Engineer: The target is S-adenosylmethionine tRNA ribosyltransferase from Actinomycetes, possibly just one domain: MDRMEEMDRQLGLRLEKAIMSLLERRADTASICPSDAARAVYEGDDDGWRALMEPARRAAWRLVNDGEVEVTQGGRPVVETETRGPVRIRRARR

The starting nanobody, numbered sequentially along its chain, is: EVQLVESGGGLVRAGGSLRLSCAASLRTLSSVTVVIGWFRQDPGKEREFVAAIMLAVGLTSYPDSVKGRFTISKDNARNAVYLQMNNLKPEDTAVYYCAVDENYYSRSNEFDYWGQGTQVTVSS

The two are predicted to dock like this:
């Protein structure tokens, strides 16, 4: 049994919840950075939240796949396979 | 580049408790990424996972064999991690090691730094 698999799953869920909570408190057109979610879940007062950037990006893409958010660059929705560089996260439009 | 030293092992009767400590030196644990684990090994057996903590978020993991009896925790002020072992059984007898996986979030599959171990012996 993968000893780290459950821990990874819980981290992902915690980051997904952080993303949705941050967006819920904002206007429908507002966006956040993955670092906002990383900082929100991080237990520390240093820059160690940077280690959570990759998990935070993965959580955002899972939320895209669920139809909950969009990942953008320059205000335009992007797809995971074509994305390079900094991104923003916003609520999916309906 | 981090040195780990385990302590707190010893002889205890079944049903007893021990607290193991894993103290880090040369660097602070907060500067090292980010999963600390406890493992144990009986003579003639493979090393067994016992507990892990993600320092960044406080998430923990345990195998069923120790769940509910063992608790891993961190103490940033002392640059240390602890393993509280309650309701000990003779089957818990082993050398206990702590280890750091500094590349966990970068998809590391291995623990990079290991301590020398501390003996825990649980008598009937």
């Amino acid at each position: 049994m993968d000893r780290m698999e459950e821990m990874d799953r819980q981290l992902g869920l915690r980051l997904e919840k952080a993303i949705m909570s941050l967006l819920e408190r904002r206007a429908d057109t507002a966006s956040i950075c993955p670092s906002d979610a990383a900082r929100a879940v991080y237990e520390g007062d240093d820059d160690g939240w940077r280690a959570l950037m990759e998990p935070a990006r993965r959580a955002a893409w899972r939320l895209v796949n669920d139809g909950e958010v969009e990942v953008t660059q320059g205000g335009r929705p992007v797809v995971e396979t074509e994305t390079r560089g900094p991104v923003r996260i916003r609520r999916a439009r309906r | 580049e981090v040195q780990l030293v385990e302590s707190g092992g010893g002889l205890v009767r079944a049903g007893g408790s021990l607290r193991l400590s894993c103290a880090a030196s040369l660097r602070t644990l907060s500067s090292v990424t980010v999963v600390i684990g406890w493992f144990r090994q009986d003579p003639g057996k493979e090393r067994e996972f016992v507990a892990a903590i993600m320092l960044a978020v406080g998430l923990t993991s345990y195998p069923d064999s120790v769940k509910g009896r063992f608790t891993i925790s961190k103490d940033n002020a002392r640059n240390a991690v602890y393993l509280q072992m309650n309701n000990l059984k003779p089957e818990d007898t082993a050398v206990y090691y702590c280890a750091v996986d500094e590349n966990y979030y970068s998809r590391s599959n291995e623990f990079d730094y290991w301590g020398q171990g501390t003996q825990v012996t649980v008598s009937s």

Where does it sit?

Analyst: On a mostly helical surface. Its CDR2 covers target Met7, Leu11 and Arg14 and reaches the loop at Tyr42 and Glu43, while CDR3 meets target Met4, Asp8 and the helix carrying Leu52. All structures and binding changes here are computed, not measured. Each mutant is compared with the baseline, the best design so far.

Engineer: What do Y104S and R107N do in CDR3?

Analyst: Predicted affinity is essentially unchanged, so the baseline stays. Ser104 gives up tyrosine's packing on target Met4 and hydrogen bond to Asp8, while Asn107 removes a positive charge near target Arg58. Loss and relief may cancel.

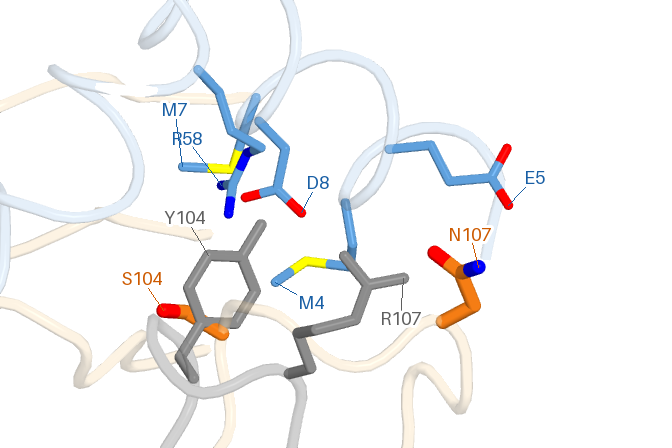
Y104S and R107N near target Met4, Asp8 and Arg58, with old side chains gray, new ones orange and target residues blue. Each close-up shows one of several predicted models, with close polar atoms joined by dashes; the text goes by what most predictions agree on, which may be fewer bonds.

Engineer: And S30T in CDR1, with A56V and S61R in CDR2?

Analyst: Predicted affinity decreases sharply. Val56 keeps alanine's contacts and Arg61 adds target Glu6. Thr30 loses a faint touch on target Asp46, and binder Tyr105 leaves target Leu52, but that hardly explains such a drop.

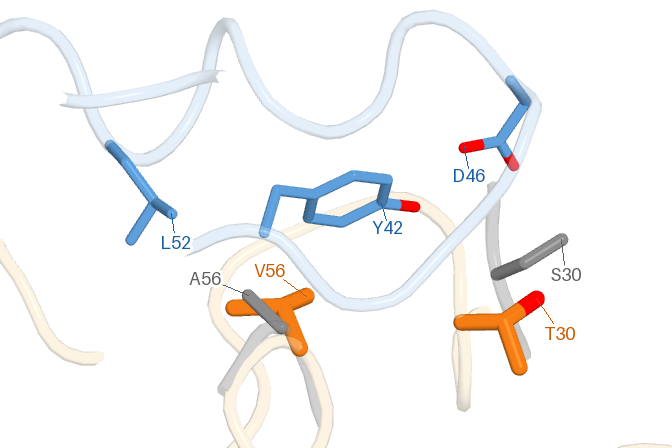
A56V and S30T with target Tyr42, Asp46 and Leu52.

Engineer: How about A52L, L55N and G58N, all in CDR2?

Analyst: They decrease predicted affinity. Leu52 in the binder now rests against target Arg3 and Met7, but Asn55 loses a light contact with target Glu43, and binder Tyr105 leaves target Pro55. The added bulk may shift the fit.

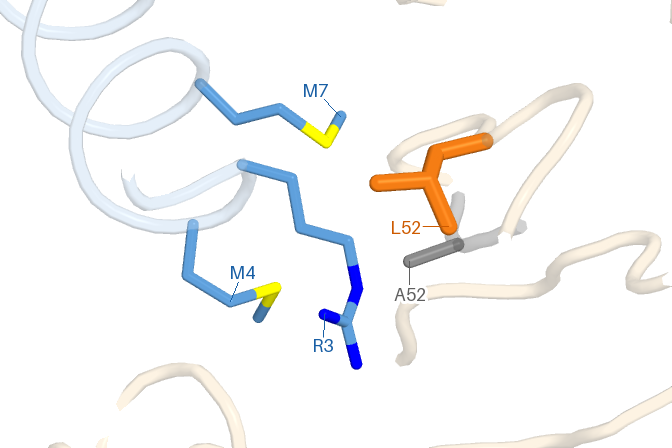
A52L with target Arg3, Met4 and Met7.

Engineer: What about A56Y, V57M and G58R?

Analyst: Predicted affinity decreases steeply, and the complex cannot be placed reliably. In the baseline, binder Ala56 hydrogen-bonds backbone to backbone with target Glu43, and Val57 nestles against target Leu11, Val41 and Leu52. Three larger side chains plausibly overcrowd this turn.

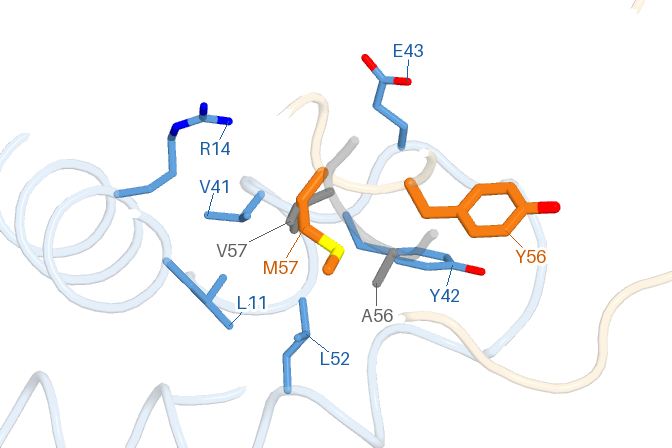
V57M and A56Y with target Leu11, Val41, Tyr42 and Leu52.

Engineer: Take I53W in CDR2 with R107M.

Analyst: Here predicted affinity decreases. Trp53, like isoleucine, only grazes target Met7. Met107 removes the like charge near target Arg58, but binder Val35 and Phe39 lose their packing, and framework Lys74 loses its salt bridge to target Glu43.

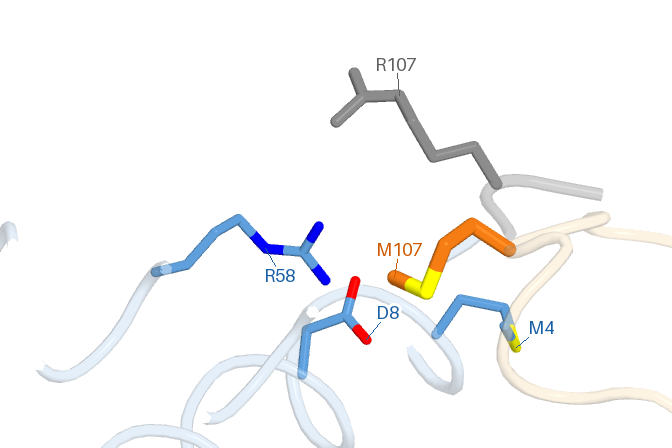
R107M with target Met4, Asp8 and Arg58.

Engineer: What happens with L59N in CDR2 and Y105E in CDR3?

Analyst: A large decrease in predicted affinity. Asn59 trades leucine's packing on target Gln10, Leu11 and Arg14 for a hydrogen bond to Arg14. Glu105 largely abandons the patch of target Leu11, Ala51, Leu52 and Pro55. Polar groups probably suit these greasy surfaces poorly.

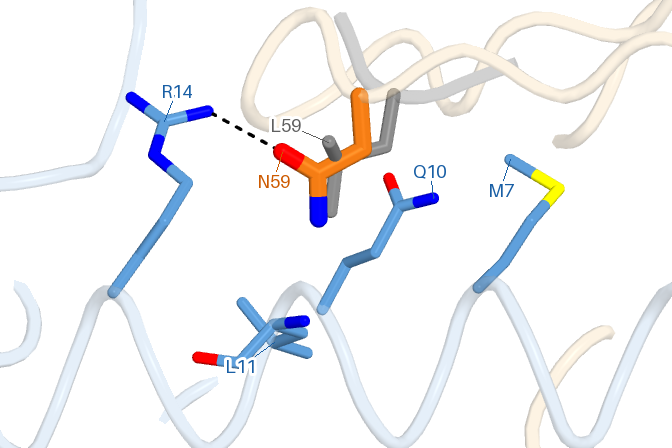
L59N with target Gln10, Leu11 and Arg14.

Engineer: And V35A in CDR1, with A56T and G58R?

Analyst: Predicted affinity decreases. Ala35 scarcely reaches target Met4, which valine covered, and Thr56 loses target Leu52. Binder Arg58 forms a salt bridge with target Glu43, but Lys74 loses its own, so one merely replaces the other.

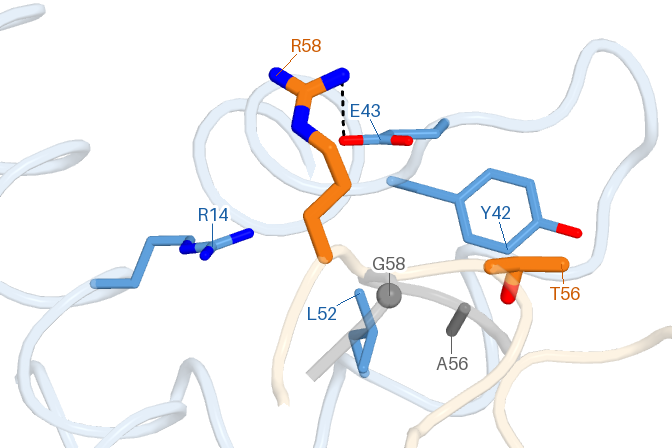
A56T and G58R with target Tyr42, Glu43 and Leu52.

Engineer: How do L59I and Y105F fare?

Analyst: Predicted affinity increases, and this mutant becomes the baseline. Ile59 keeps leucine's contacts and adds target Met7. Phe105 covers the same nonpolar patch as tyrosine, perhaps more comfortably without a hydroxyl. Either substitution could be responsible.

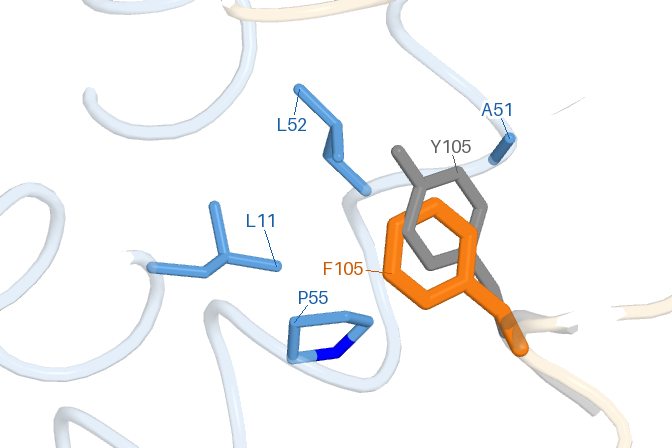
Y105F with target Leu11, Ala51, Leu52 and Pro55.

Engineer: What about L29F and V32G in CDR1, with Y104F?

Analyst: Predicted affinity increases greatly, and all three carry forward into a new baseline. Phe104 gives up hydrogen bonds to target Asp8 and the Met4 backbone, but adds Met7 to its packing. Gly32 now brushes target Tyr42, Gly48 and Ala51, while Phe29 stays clear. Binder Thr60 and Asn109 gain hydrogen bonds to target Gln10 and Arg3, respectively. The nanobody may seat better, though the credit cannot be divided.

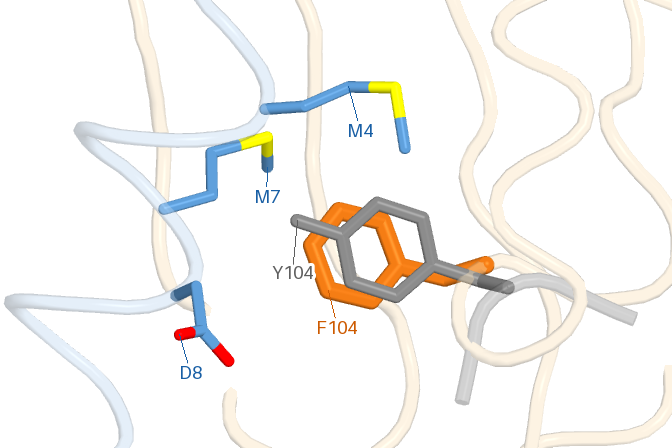
Y104F with target Met4, Met7 and Asp8.

Engineer: And M54V, G58R and I59H in CDR2?

Analyst: Predicted affinity decreases heavily, with no trustworthy binding geometry. The baseline's Met54 and Ile59 both lie against target Met7 and Leu11, so shortening one and making the other polar may undo that cluster.

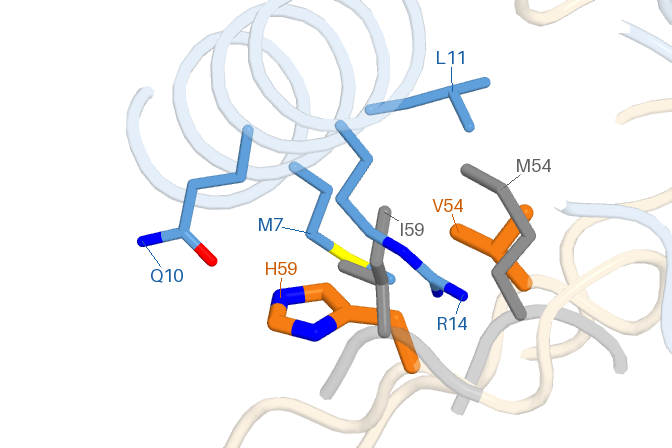
I59H and M54V with target Met7, Gln10, Leu11 and Arg14.

Engineer: What do T33M and V35F in CDR1 do with I53F?

Analyst: They greatly decrease predicted affinity. Met33 gains packing on target Tyr42, Ala51 and Leu52, and Phe35 on Met4 and Met7, while Phe53 adds nothing. However, the polar links from binder Thr60, Lys74 and Asn109 disappear, suggesting that bulk displaces the nanobody.

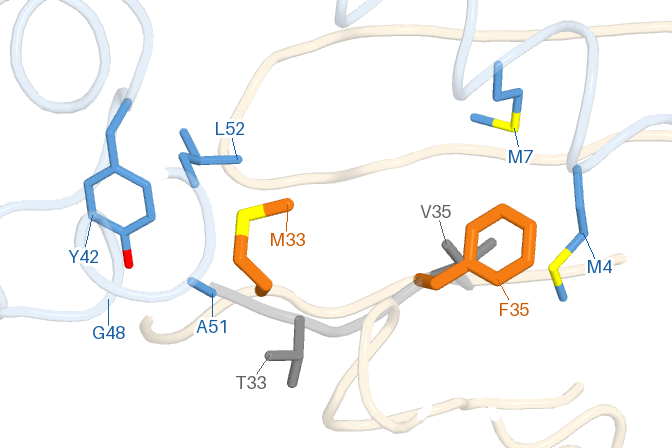
T33M and V35F with target Met4, Met7, Tyr42 and Leu52.

Engineer: Consider T60S in CDR2 and N109L in CDR3.

Analyst: The result is a decrease in predicted affinity. Ser60 lacks threonine's backbone hydrogen bond to target Gln10. Leu109 lies against target Arg3 and Met4 but cannot keep asparagine's hydrogen bond to Arg3. New framework contacts with target Glu43 apparently do not compensate.

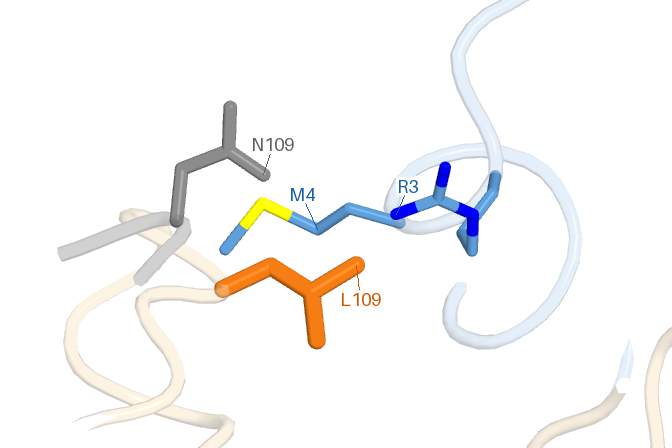
N109L with target Arg3 and Met4.

Engineer: How about L55Q, G58A and I59T?

Analyst: Predicted affinity decreases by a wide margin. Gln55 drifts off target Glu43, and Ala58 only skims the surface. Thr59 keeps target Gln10 but loses Met7, Leu11 and Arg14, again suggesting that this position needs a sizeable hydrophobic side chain.

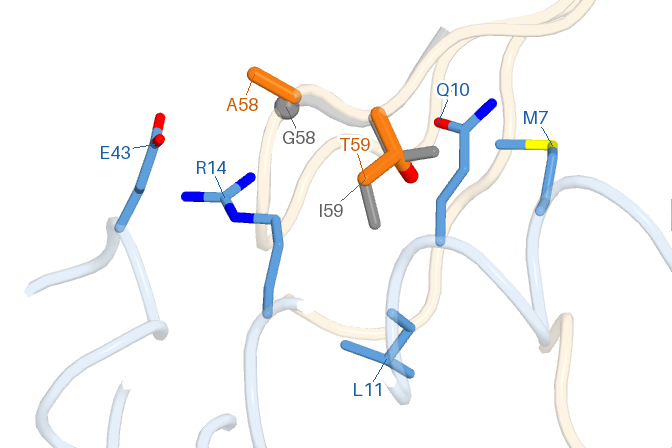
I59T and G58A with target Met7, Leu11, Arg14 and Glu43.

Engineer: And G58I with R107D?

Analyst: That pair decreases predicted affinity. Ile58 gains packing on target Glu43 and a backbone hydrogen bond to Arg14, but binder Met54 leaves target Met7. Asp107, despite its opposite charge, finds no lasting contact with target Arg58.

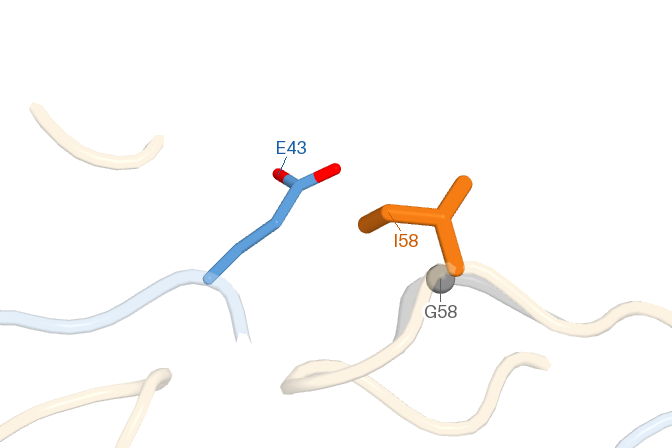
G58I with target Glu43.

Engineer: What comes of G32L, L55K and F104Y?

Analyst: Predicted affinity decreases. Tyr104 regains its hydrogen bonds but loses target Met7, Leu32 presses on target Tyr42, and Lys55 still just grazes target Glu43. Binder Phe105 slips off target Leu11 and Pro55, which may outweigh the gains.

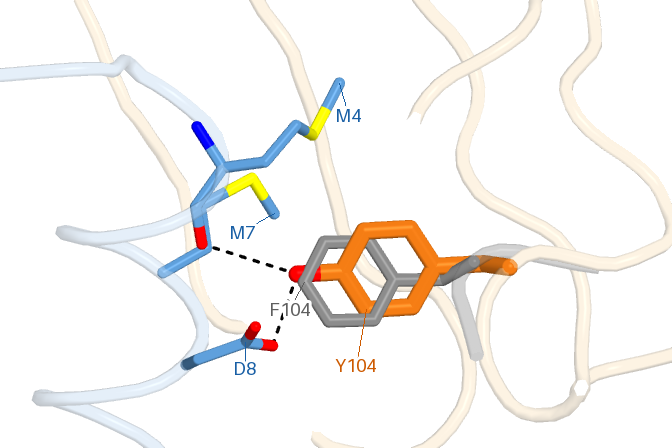
F104Y with target Met4, Met7 and Asp8.

Engineer: What about A52P, G58R and N109S?

Analyst: The decrease in predicted affinity is large. Binder Pro52 keeps alanine's contact with target Met7, but binder Arg58 again takes Lys74's place on target Glu43. Ser109 loses asparagine's hold on target Arg3 and Met4. Proline may also distort the strand.

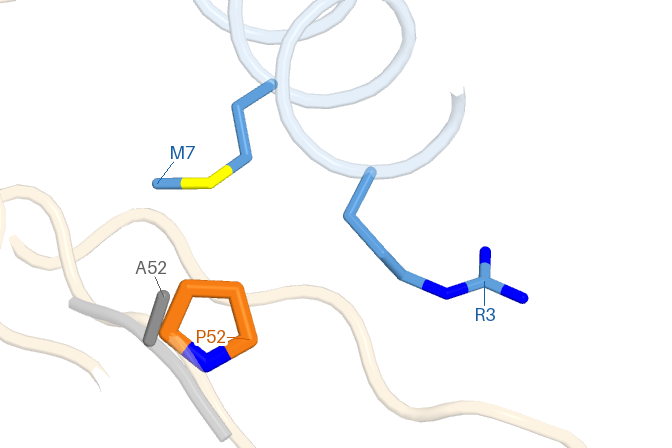
A52P with target Arg3 and Met7.

Engineer: And V34A in CDR1, M54Y, and E102P in CDR3?

Analyst: Predicted affinity holds about level, and the baseline stays. Positions 34 and 102 remain away from the target. Tyr54 keeps target Leu11 and exchanges Met7 for Leu52, so a ring seems tolerable there.

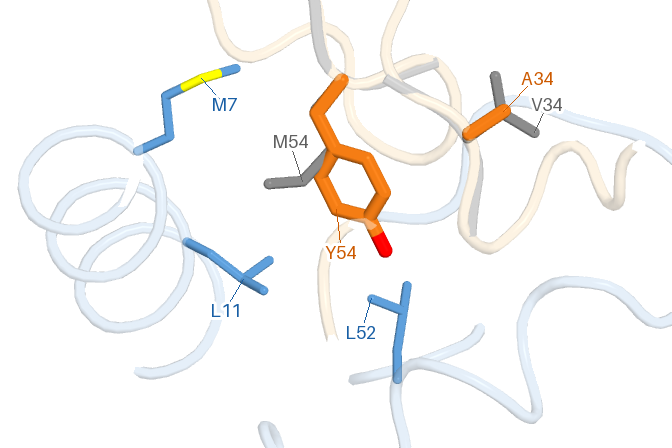
M54Y and V34A with target Met7, Leu11 and Leu52.

Engineer: How do L55S and A56I fare?

Analyst: Predicted affinity decreases drastically. Ile56 keeps alanine's contacts and adds target Leu52, but Ser55 loses touch with target Glu43, and binder Lys74's salt bridge breaks. The turn may fit less well against the target loop.

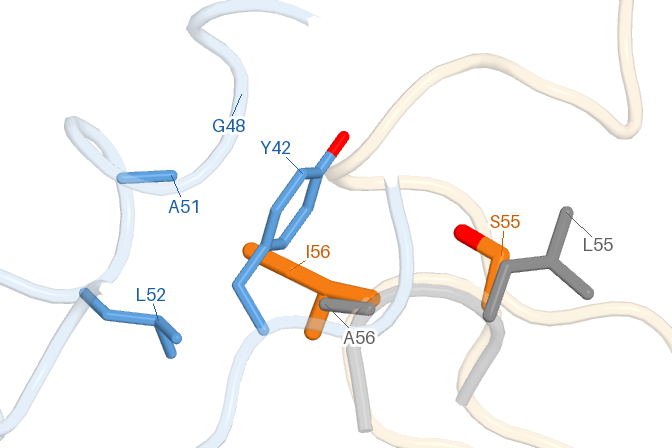
A56I and L55S with target Tyr42, Ala51 and Leu52.

Engineer: Which design is best overall?

Analyst: The one carrying L29F, V32G, L59I, Y104F and Y105F, with a confidently modelled interface and a large increase in predicted affinity over the start: EVQLVESGGGLVRAGGSLRLSCAASLRTFSSGTVVIGWFRQDPGKEREFVAAIMLAVGITSYPDSVKGRFTISKDNARNAVYLQMNNLKPEDTAVYYCAVDENFFSRSNEFDYWGQGTQVTVSS

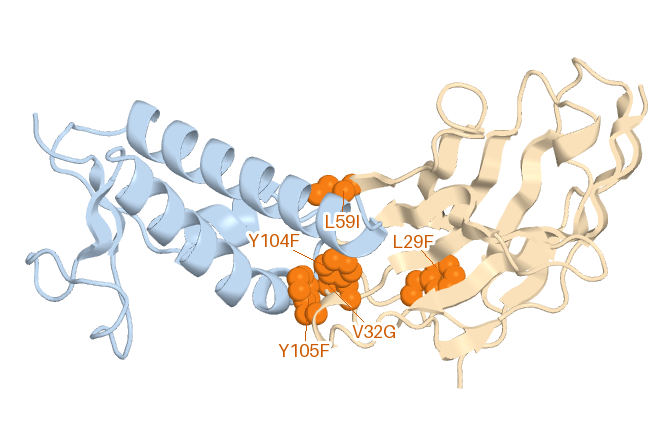
The final complex, with the target pale blue, the binder pale orange and side chains that differ from the start as orange spheres.

Engineer: So what does this target want from a binder?

Analyst: The predictions favor hydrophobic cover for target Met4, Met7, Leu11 and Leu52: phenylalanines at binder positions 104 and 105, isoleucine at 59, valine at 57, and methionine or perhaps tyrosine at 54. Around that core, they favor keeping the backbone hydrogen bonds of binder Ala56, Val57 and Thr60, along with Lys74 on target Glu43 and Asn109 on target Arg3.

They disfavor polar residues at binder position 59, replacing Leu55, and enlarging Gly32, Ala56 or Gly58. Removing binder Arg107's charge brings no evident gain. Since substitutions always come in groups, these preferences are inferences, but extra contacts from bulkier side chains repeatedly fail to raise predicted affinity.